Designing an antibody Fv against a non-ribosomal peptide synthetase

The target is a non-ribosomal peptide synthetase from Gammaproteobacteria, possibly a single domain of it.

Target sequence: MKYLILLLLAAGGYYAYSSYTKSARQDIPVASYQALLRKAEKTPVTQQEVRLGAKWMAAYVCKDPDFQASGGSSISNCHRKLEIYRDICESRIFDDAPAIFEHISQVKTITKRYLACTGSM

Starting heavy and light chains, each numbered sequentially: VH: QVQLVESGGGVVQPGRSLRLSCAASGFTFSRSIMHWVRQAPGKGLEWVAVMTYSGSYKDYVDSVKGRFTISRDNSKNTLYLQMNRLRAEDTAVYYCARESFPKPNGVITPATFTLDVWGQGTTVTVSS VL: DIQMTQSPSSLSASVGDRVTITCRASQGIYDGLGWYQQKPGKAPKRLIYAASSLQSGVPSRFSGSGSGTEFTLTISSVQPEDFVTYYCLQYRVMPMTFGGGTKVEIK

Computed backbone of the complex, before any changes:
Amino acid sequence: MKYLILLLLAAGGYYAYSSYTKSARQDIPVASYQALLRKAEKTPVTQQEVRLGAKWMAAYVCKDPDFQASGGSSISNCHRKLEIYRDICESRIFDDAPAIFEHISQVKTITKRYLACTGSM
Amino acid sequence: QVQLVESGGGVVQPGRSLRLSCAASGFTFSRSIMHWVRQAPGKGLEWVAVMTYSGSYKDYVDSVKGRFTISRDNSKNTLYLQMNRLRAEDTAVYYCARESFPKPNGVITPATFTLDVWGQGTTVTVSS
Amino acid sequence: DIQMTQSPSSLSASVGDRVTITCRASQGIYDGLGWYQQKPGKAPKRLIYAASSLQSGVPSRFSGSGSGTEFTLTISSVQPEDFVTYYCLQYRVMPMTFGGGTKVEIK
């Protein structure tokens, strides 16, 4: 009886902790970079929200044939390079970044660094 | 010290298979983009394949697509190249190479990601 | 695929000479060009990346220049250990492609 009660309390504690960490990790969906910027104007944004917005923007720029042609590239090559560099650029740019971005200027700056890293700009 | 050591080369007949290994040490292999490059006897260098560290993307030179498979085991810090249906033109020294790991204190662009560390190579000979 | 035309295929020089090696890309590659040195029986060693950035630990007598389609590796005063083969690599566009190489020989 005593050990069964302790096991149930430990399982309950673990479950509560696991649910809390899932909620704390659950980022608000960022539908676009523009939506991220609108949010950042009014409230601090999480690093994960900025990661999502930057990745969205990199993919968006790769789909623009006029932008890619002016840079001496193609939609196909931009997507090949993005597939190769998406994850390492995210790691290199964001691993040392703040968990919370207080100002929209910080969001814009780090996003430009990400796009430059992946070659989308 | 960053080190890459290839193994698994040998002499084989056309149509046979070989698996090359590349043992990595001195860096975080599980976060590195890895490549295979080959050099035929007396010839220049030819890029063969790339693999991202997550394994989400692989790409190959056209001449080996469908025959070669790049893979990795991050728990063993090892990169692999499975080479099937080998042909005489696959005869080469095979190098594994790491893409550079640029410092975060500057501009990081695709131009900063190029092959910085190479293994000493393993020789594959395909002959009847 | 991008063709890299490297010239000359070989050259002769005396110790102390200025050596220039050229690579031309079949289309623009911005600064996505590296230079590699390869000693006989050894793996290539990176000298230059991003067209003009010197790899840490490489002697300052090596320099790279160019952008777009025309690129140059210069050795300002060639040393005895520099009489080896050099390759350019374009990595702007997949697949990566190498130049044909330049063997630098002692006169």

All structures and effects described here are computed predictions, not experimental measurements.

1. Light Pro95, in CDR-L3, only grazes target Arg80. What happens with threonine in place of Pro95?

Result: Predicted affinity is far lower, and the starting design stays the reference. The mutant cannot be placed reliably on the target. Proline restricts the backbone, so it may matter more for shaping the loop than for its own contact.

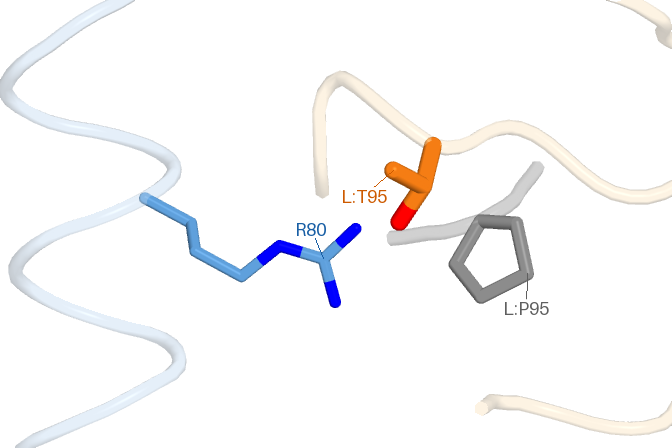
Threonine in place of light Pro95, overlaid on the reference pose near target Arg80, with the old side chain gray, the new one orange and target residues blue. Only one of the repeated predictions is pictured each time, with dashes for its possible hydrogen bonds; a bond that most other predictions lack is treated as absent in the text.

2. Heavy Ile33, in CDR-H1, rests against target Ile84, Tyr85 and Ile88. How does arginine in place of Ile33 fare?

Result: The modelled interface deteriorates, and the substitution is dropped. No dependable pose emerges, plausibly because a long, charged side chain suits this hydrophobic helical surface poorly.

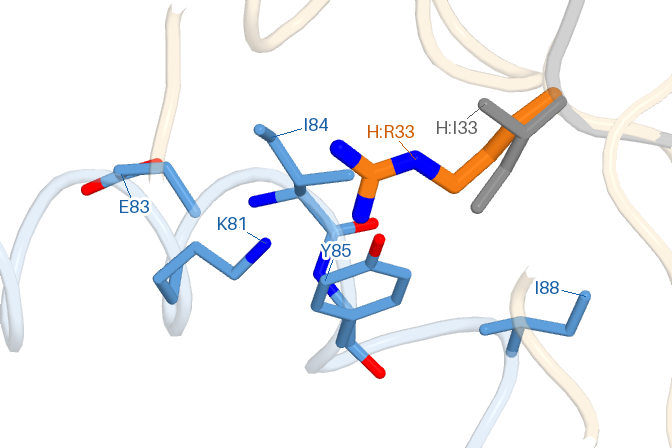
Arginine in place of heavy Ile33, overlaid on the reference pose beside target Ile84, Tyr85 and Ile88.

3. Heavy Asp59, in CDR-H2, forms a salt bridge with target Arg80. What is the effect of glycine in place of Asp59?

Result: The substitution is predicted to be harmless but brings no gain, so the reference keeps aspartate. Glycine makes no lasting contact, while heavy Tyr57 now lies against Arg80 and the backbone of light Arg92 hydrogen-bonds to target Lys81. Either these compensate or the salt bridge contributes little.

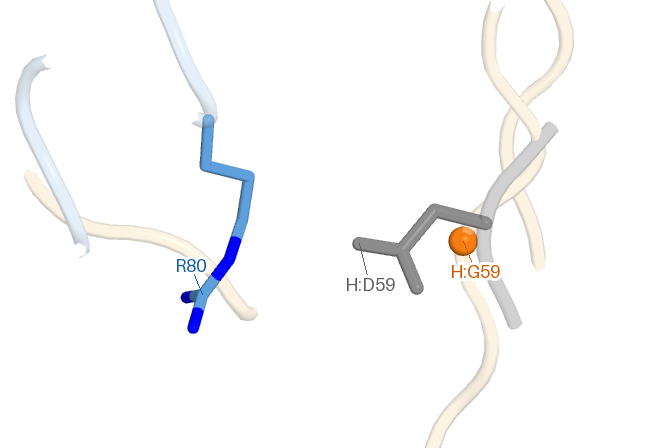
Glycine in place of heavy Asp59, with target Arg80.

4. Heavy Tyr57, in CDR-H2, lies against target Glu83 and Ile84. In CDR-H3, Ile108 touches target Cys117 and shares a backbone hydrogen bond with it, while Ala111 has no stable contact. What follows from serine in place of Tyr57, glycine in place of Ile108 and methionine in place of Ala111?

Result: Predicted affinity is higher, and this mutant becomes the reference. Ser57 hydrogen-bonds to the Glu83 backbone, Gly108 lets go of the target, and Met111 takes over the packing against Cys117. Light Arg92 also gains hydrogen bonds with target Lys81 and Gly119. Methionine's flexible, nonpolar chain may suit the surface at Cys117, but no single substitution can be credited.

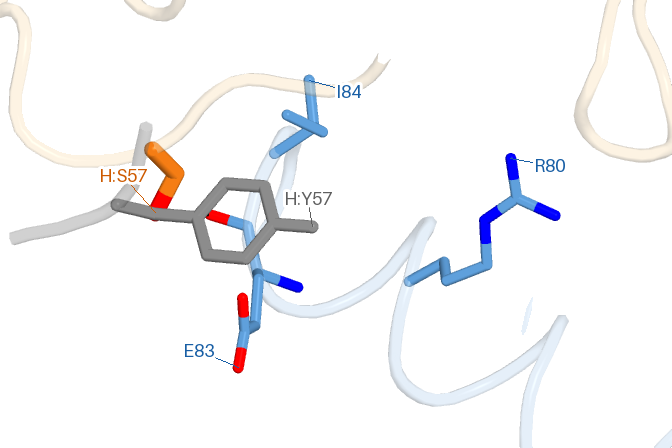
Serine in place of heavy Tyr57, with target Arg80, Glu83 and Ile84.

5. Heavy Ile33 still covers target Ile84, Tyr85 and Ile88. Light Gly28, in CDR-L1, shares a backbone hydrogen bond with target Gly72, and light Pro95 brushes target Asn77 and Arg80. What about glycine in place of Ile33, leucine in place of Gly28 and aspartate in place of Pro95?

Result: The combination is predicted to be very harmful and is discarded. Its pose is too uncertain to assign contacts. Lost hydrophobic packing and a loosened CDR-L3 are both plausible causes, consistent with the earlier mutants at positions 33 and 95.

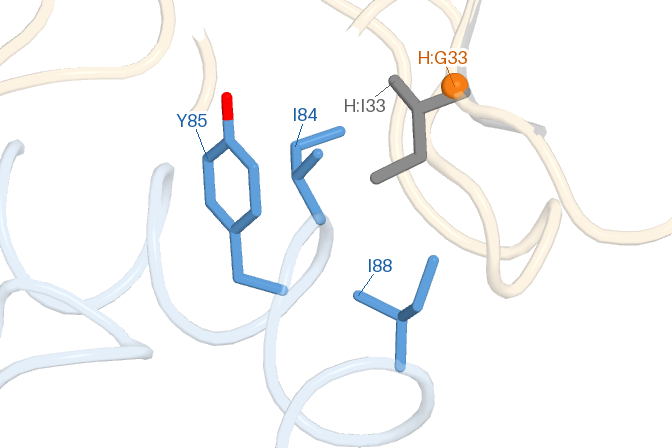
Glycine in place of heavy Ile33, overlaid on the reference pose beside target Ile84, Tyr85 and Ile88.

6. In CDR-H2, heavy Thr52 touches target Ile84, Ser57 bonds to the backbone of target Glu83, and Asp59 pairs with target Arg80. How does the interface respond to valine in place of Thr52, leucine in place of Ser57 and glutamine in place of Asp59?

Result: Predicted affinity is lower, so the reference stands. All three new residues touch Ile84, and Gln59 hydrogen-bonds to Arg80, but the salt bridge and the bond to Glu83 are gone. Since removing Asp59 was tolerated earlier, the lost hydroxyls or added bulk may matter more, though neither is isolated.

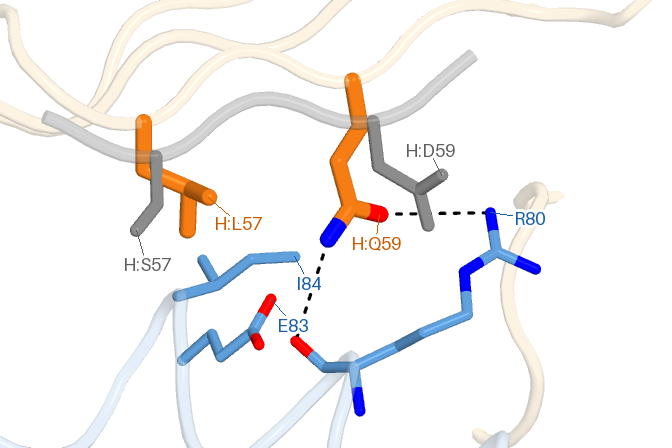
Leucine in place of heavy Ser57 and glutamine in place of heavy Asp59, with target Arg80, Glu83 and Ile84.

7. Light Met94, in CDR-L3, leans on target Lys81 and hydrogen-bonds through its backbone to target Asn77. What does phenylalanine in place of Met94 do?

Result: The modelled interface improves, and Phe94 is carried forward. It keeps the Asn77 bond, adds a backbone bond to target Arg80, and nestles against Arg80, Lys81 and Tyr85. The broad ring probably fits well between the tyrosine and the nonpolar stems of the basic side chains.

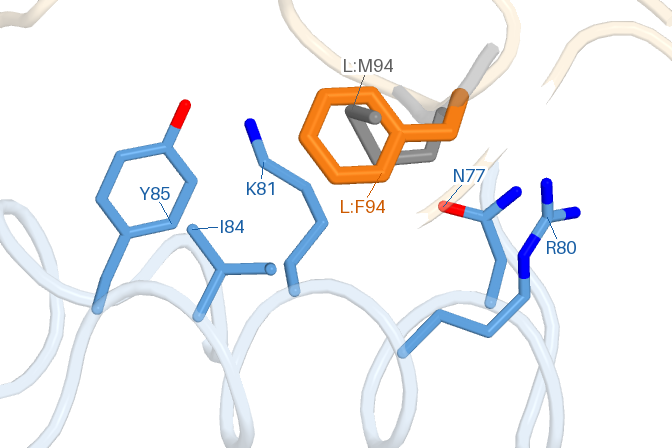
Phenylalanine in place of light Met94, with target Asn77, Arg80, Lys81, Ile84 and Tyr85.

8. Heavy Ile33 contacts target Ile84, Tyr85 and Ile88, whereas light Ser53, in CDR-L2, makes no lasting contact. What comes of valine in place of Ile33 and arginine in place of Ser53?

Result: The pair is predicted to be helpful, and both enter the reference. Val33 retains Tyr85 and Ile88, Arg53 does not engage the target, and heavy Phe101 loses a backbone bond to target Arg92. These contacts do not explain the gain, although valine preserves the branched, hydrophobic character that arginine and glycine lacked at position 33.

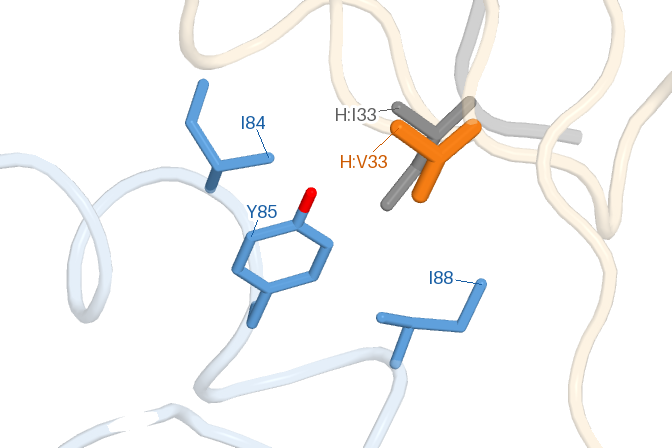
Valine in place of heavy Ile33, with target Ile84, Tyr85 and Ile88.

9. Heavy Lys58, in CDR-H2, just reaches target Ile84, and heavy Asn105, in CDR-H3, skims target Arg113. What happens with isoleucine in place of Lys58 and proline in place of Asn105?

Result: Predicted affinity is much lower, and neither is kept. The new residues make no stable contact, and light Phe94 loses its hold on target Arg80, although heavy Lys103 gains a salt bridge with target Asp96. An indirect cause, such as altered loop shape, seems likely.

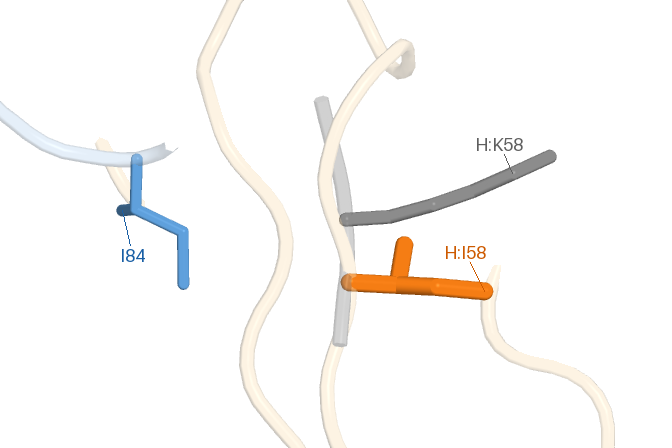
Isoleucine in place of heavy Lys58, with target Ile84.

10. Heavy Thr52 now both touches target Ile84 and bonds to its backbone, while heavy Pro102, in CDR-H3, has no steady partner. Light Arg92, in CDR-L3, hydrogen-bonds to the backbones of target Gly71 and Gly119, and through its own backbone to the similarly charged target Lys81. How do serine in place of Thr52, histidine in place of Pro102 and histidine in place of Arg92 fare?

Result: The modelled interface deteriorates, leaving the reference unchanged. Ser52 touches Ile84 without the hydrogen bond, and His102 finds no partner. His92 keeps Gly71 and Lys81 but loses Gly119, and CDR-L1 loses bonds to target Ser70 and Gly72. The cause could lie in either chain.

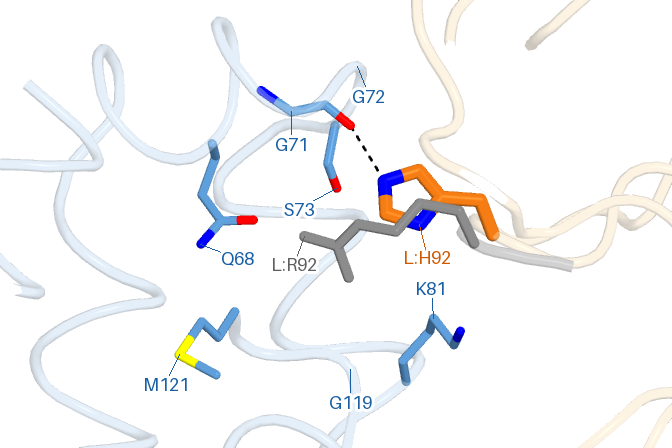
Histidine in place of light Arg92, with target Gly71, Gly72, Lys81 and Gly119.

11. Light Arg92 links target Gly71, Lys81 and Gly119. What does histidine in place of Arg92 do alone?

Result: Predicted affinity is far lower, so arginine stays. The Gly119 bond again disappears, and light Tyr30 loses target Ser70. Histidine is probably too short to bridge both target loops, which seems to outweigh any relief of repulsion from Lys81. The contacts do not explain why the preceding mutant suffered less.

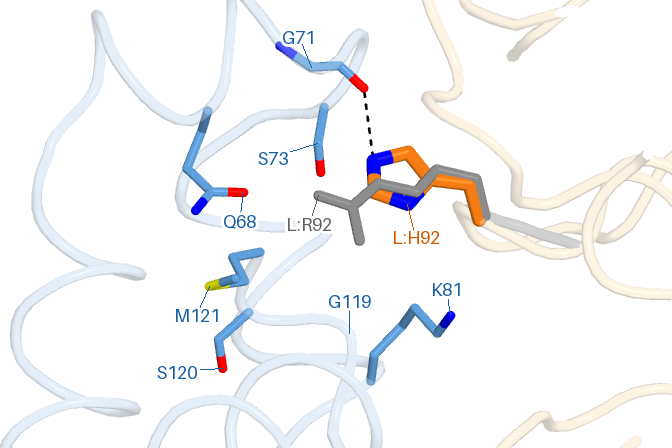
Histidine in place of light Arg92, with target Gly71, Lys81, Gly119 and Met121.

12. Heavy Tyr53, in CDR-H2, covers target Asp87 and Ile88, and heavy Phe113, in CDR-H3, meets target Tyr85 and Cys117. Light Arg92 makes the bridge just described. What follows from serine in place of Tyr53, proline in place of Phe113 and histidine in place of Arg92?

Result: The set is predicted to be strongly harmful and is not adopted. Ser53 loses contact, Pro113 keeps only Tyr85, and His92 again misses Gly119. Removing aromatic packing may hurt, but His92 alone already causes a large loss.

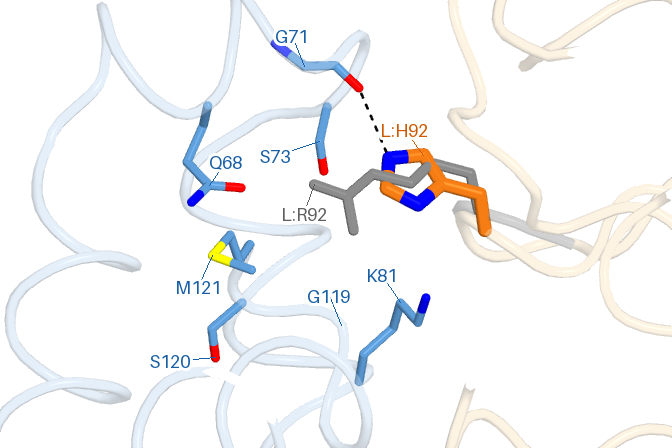
Histidine in place of light Arg92, with target Gly71, Ser73, Lys81 and Gly119.

13. Heavy Thr52 touches and hydrogen-bonds to target Ile84, while heavy Ser54 (CDR-H2) and Ser100 (CDR-H3) lack stable contacts. What is the effect of serine in place of Thr52, asparagine in place of Ser54 and isoleucine in place of Ser100?

Result: The modelled interface improves, making this mutant the reference. Ser52 keeps only the packing, and Asn54 and Ile100 do not engage the target. Heavy Val33 shifts from target Ile88 to Ile84, while heavy Phe101 gains target Cys89 and a backbone bond to target Arg92. The benefit may come from repositioned neighbours and cannot be assigned to one substitution.

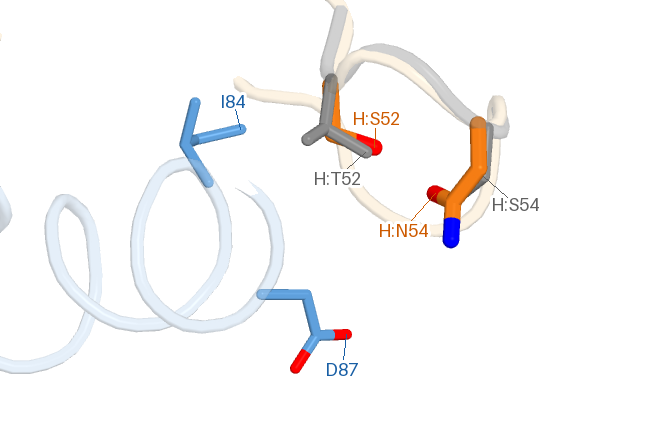
Serine in place of heavy Thr52 and asparagine in place of heavy Ser54, with target Ile84 and Asp87.

14. In CDR-L1, light Gly28 bonds to the backbone of target Gly72, and Tyr30 hydrogen-bonds to target Ser70 while lying against it, Gly71 and Met121. Light Met96, in CDR-L3, grazes target Tyr85. What about arginine in place of Gly28, leucine in place of Tyr30 and phenylalanine in place of Met96?

Result: Predicted affinity is essentially unchanged, and the reference is retained. Arg28 bonds to the Ser70 backbone, Leu30 keeps only Gly71, and Phe96 still just grazes Tyr85. Light Gln27 picks up a bond to Gly72, so new hydrogen bonds may offset the lost contacts.

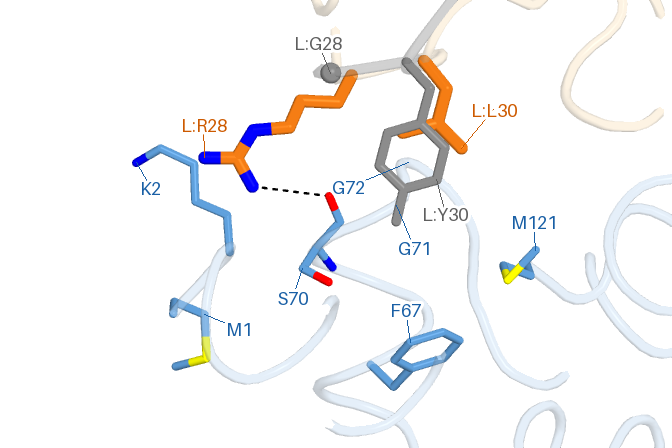
Arginine in place of light Gly28 and leucine in place of light Tyr30, with target Ser70, Gly71, Gly72 and Met121.

The best design is mutant 13, which accumulates the substitutions of mutants 4, 7, 8 and 13. Its interface is modelled with confidence, and its predicted affinity is far higher than at the start.

Final sequences: VH: QVQLVESGGGVVQPGRSLRLSCAASGFTFSRSVMHWVRQAPGKGLEWVAVMSYNGSSKDYVDSVKGRFTISRDNSKNTLYLQMNRLRAEDTAVYYCAREIFPKPNGVGTPMTFTLDVWGQGTTVTVSS VL: DIQMTQSPSSLSASVGDRVTITCRASQGIYDGLGWYQQKPGKAPKRLIYAASRLQSGVPSRFSGSGSGTEFTLTISSVQPEDFVTYYCLQYRVFPMTFGGGTKVEIK

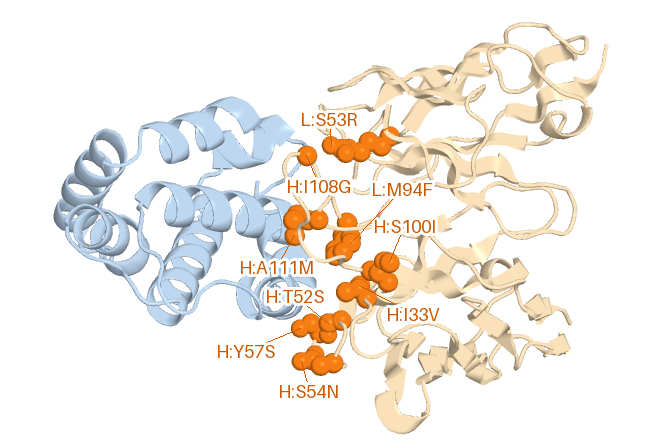
The final complex, with the target pale blue, the binder pale orange and side chains that differ from the start as orange spheres.

The predictions favor nonpolar cover for the target's helical surface at Ile84, Tyr85, Ile88 and Cys117. The final design supplies it with a compact, branched residue at heavy 33, aromatics at heavy 53 and 101, and methionine at heavy 111. Serines at heavy 52 and 57 fit beside target Ile84 and Glu83, and heavy Glu99 hydrogen-bonds to Tyr85, though none of these was tested alone.

The clearest preferences are in the light chain: phenylalanine at 94 against target Arg80, Lys81 and Tyr85, arginine at 92 to reach the backbones of target Gly71 and Gly119, and proline at 95, probably for loop shape. The heavy Asp59 salt bridge appears dispensable, and CDR-L1 tolerates some exchange of contacts. The predictions argue against arginine at heavy 33, histidine at light 92 and replacing light Pro95. Glycine at heavy 33, isoleucine at heavy 58 and proline at heavy 105 also warrant caution, although each appeared only in combination.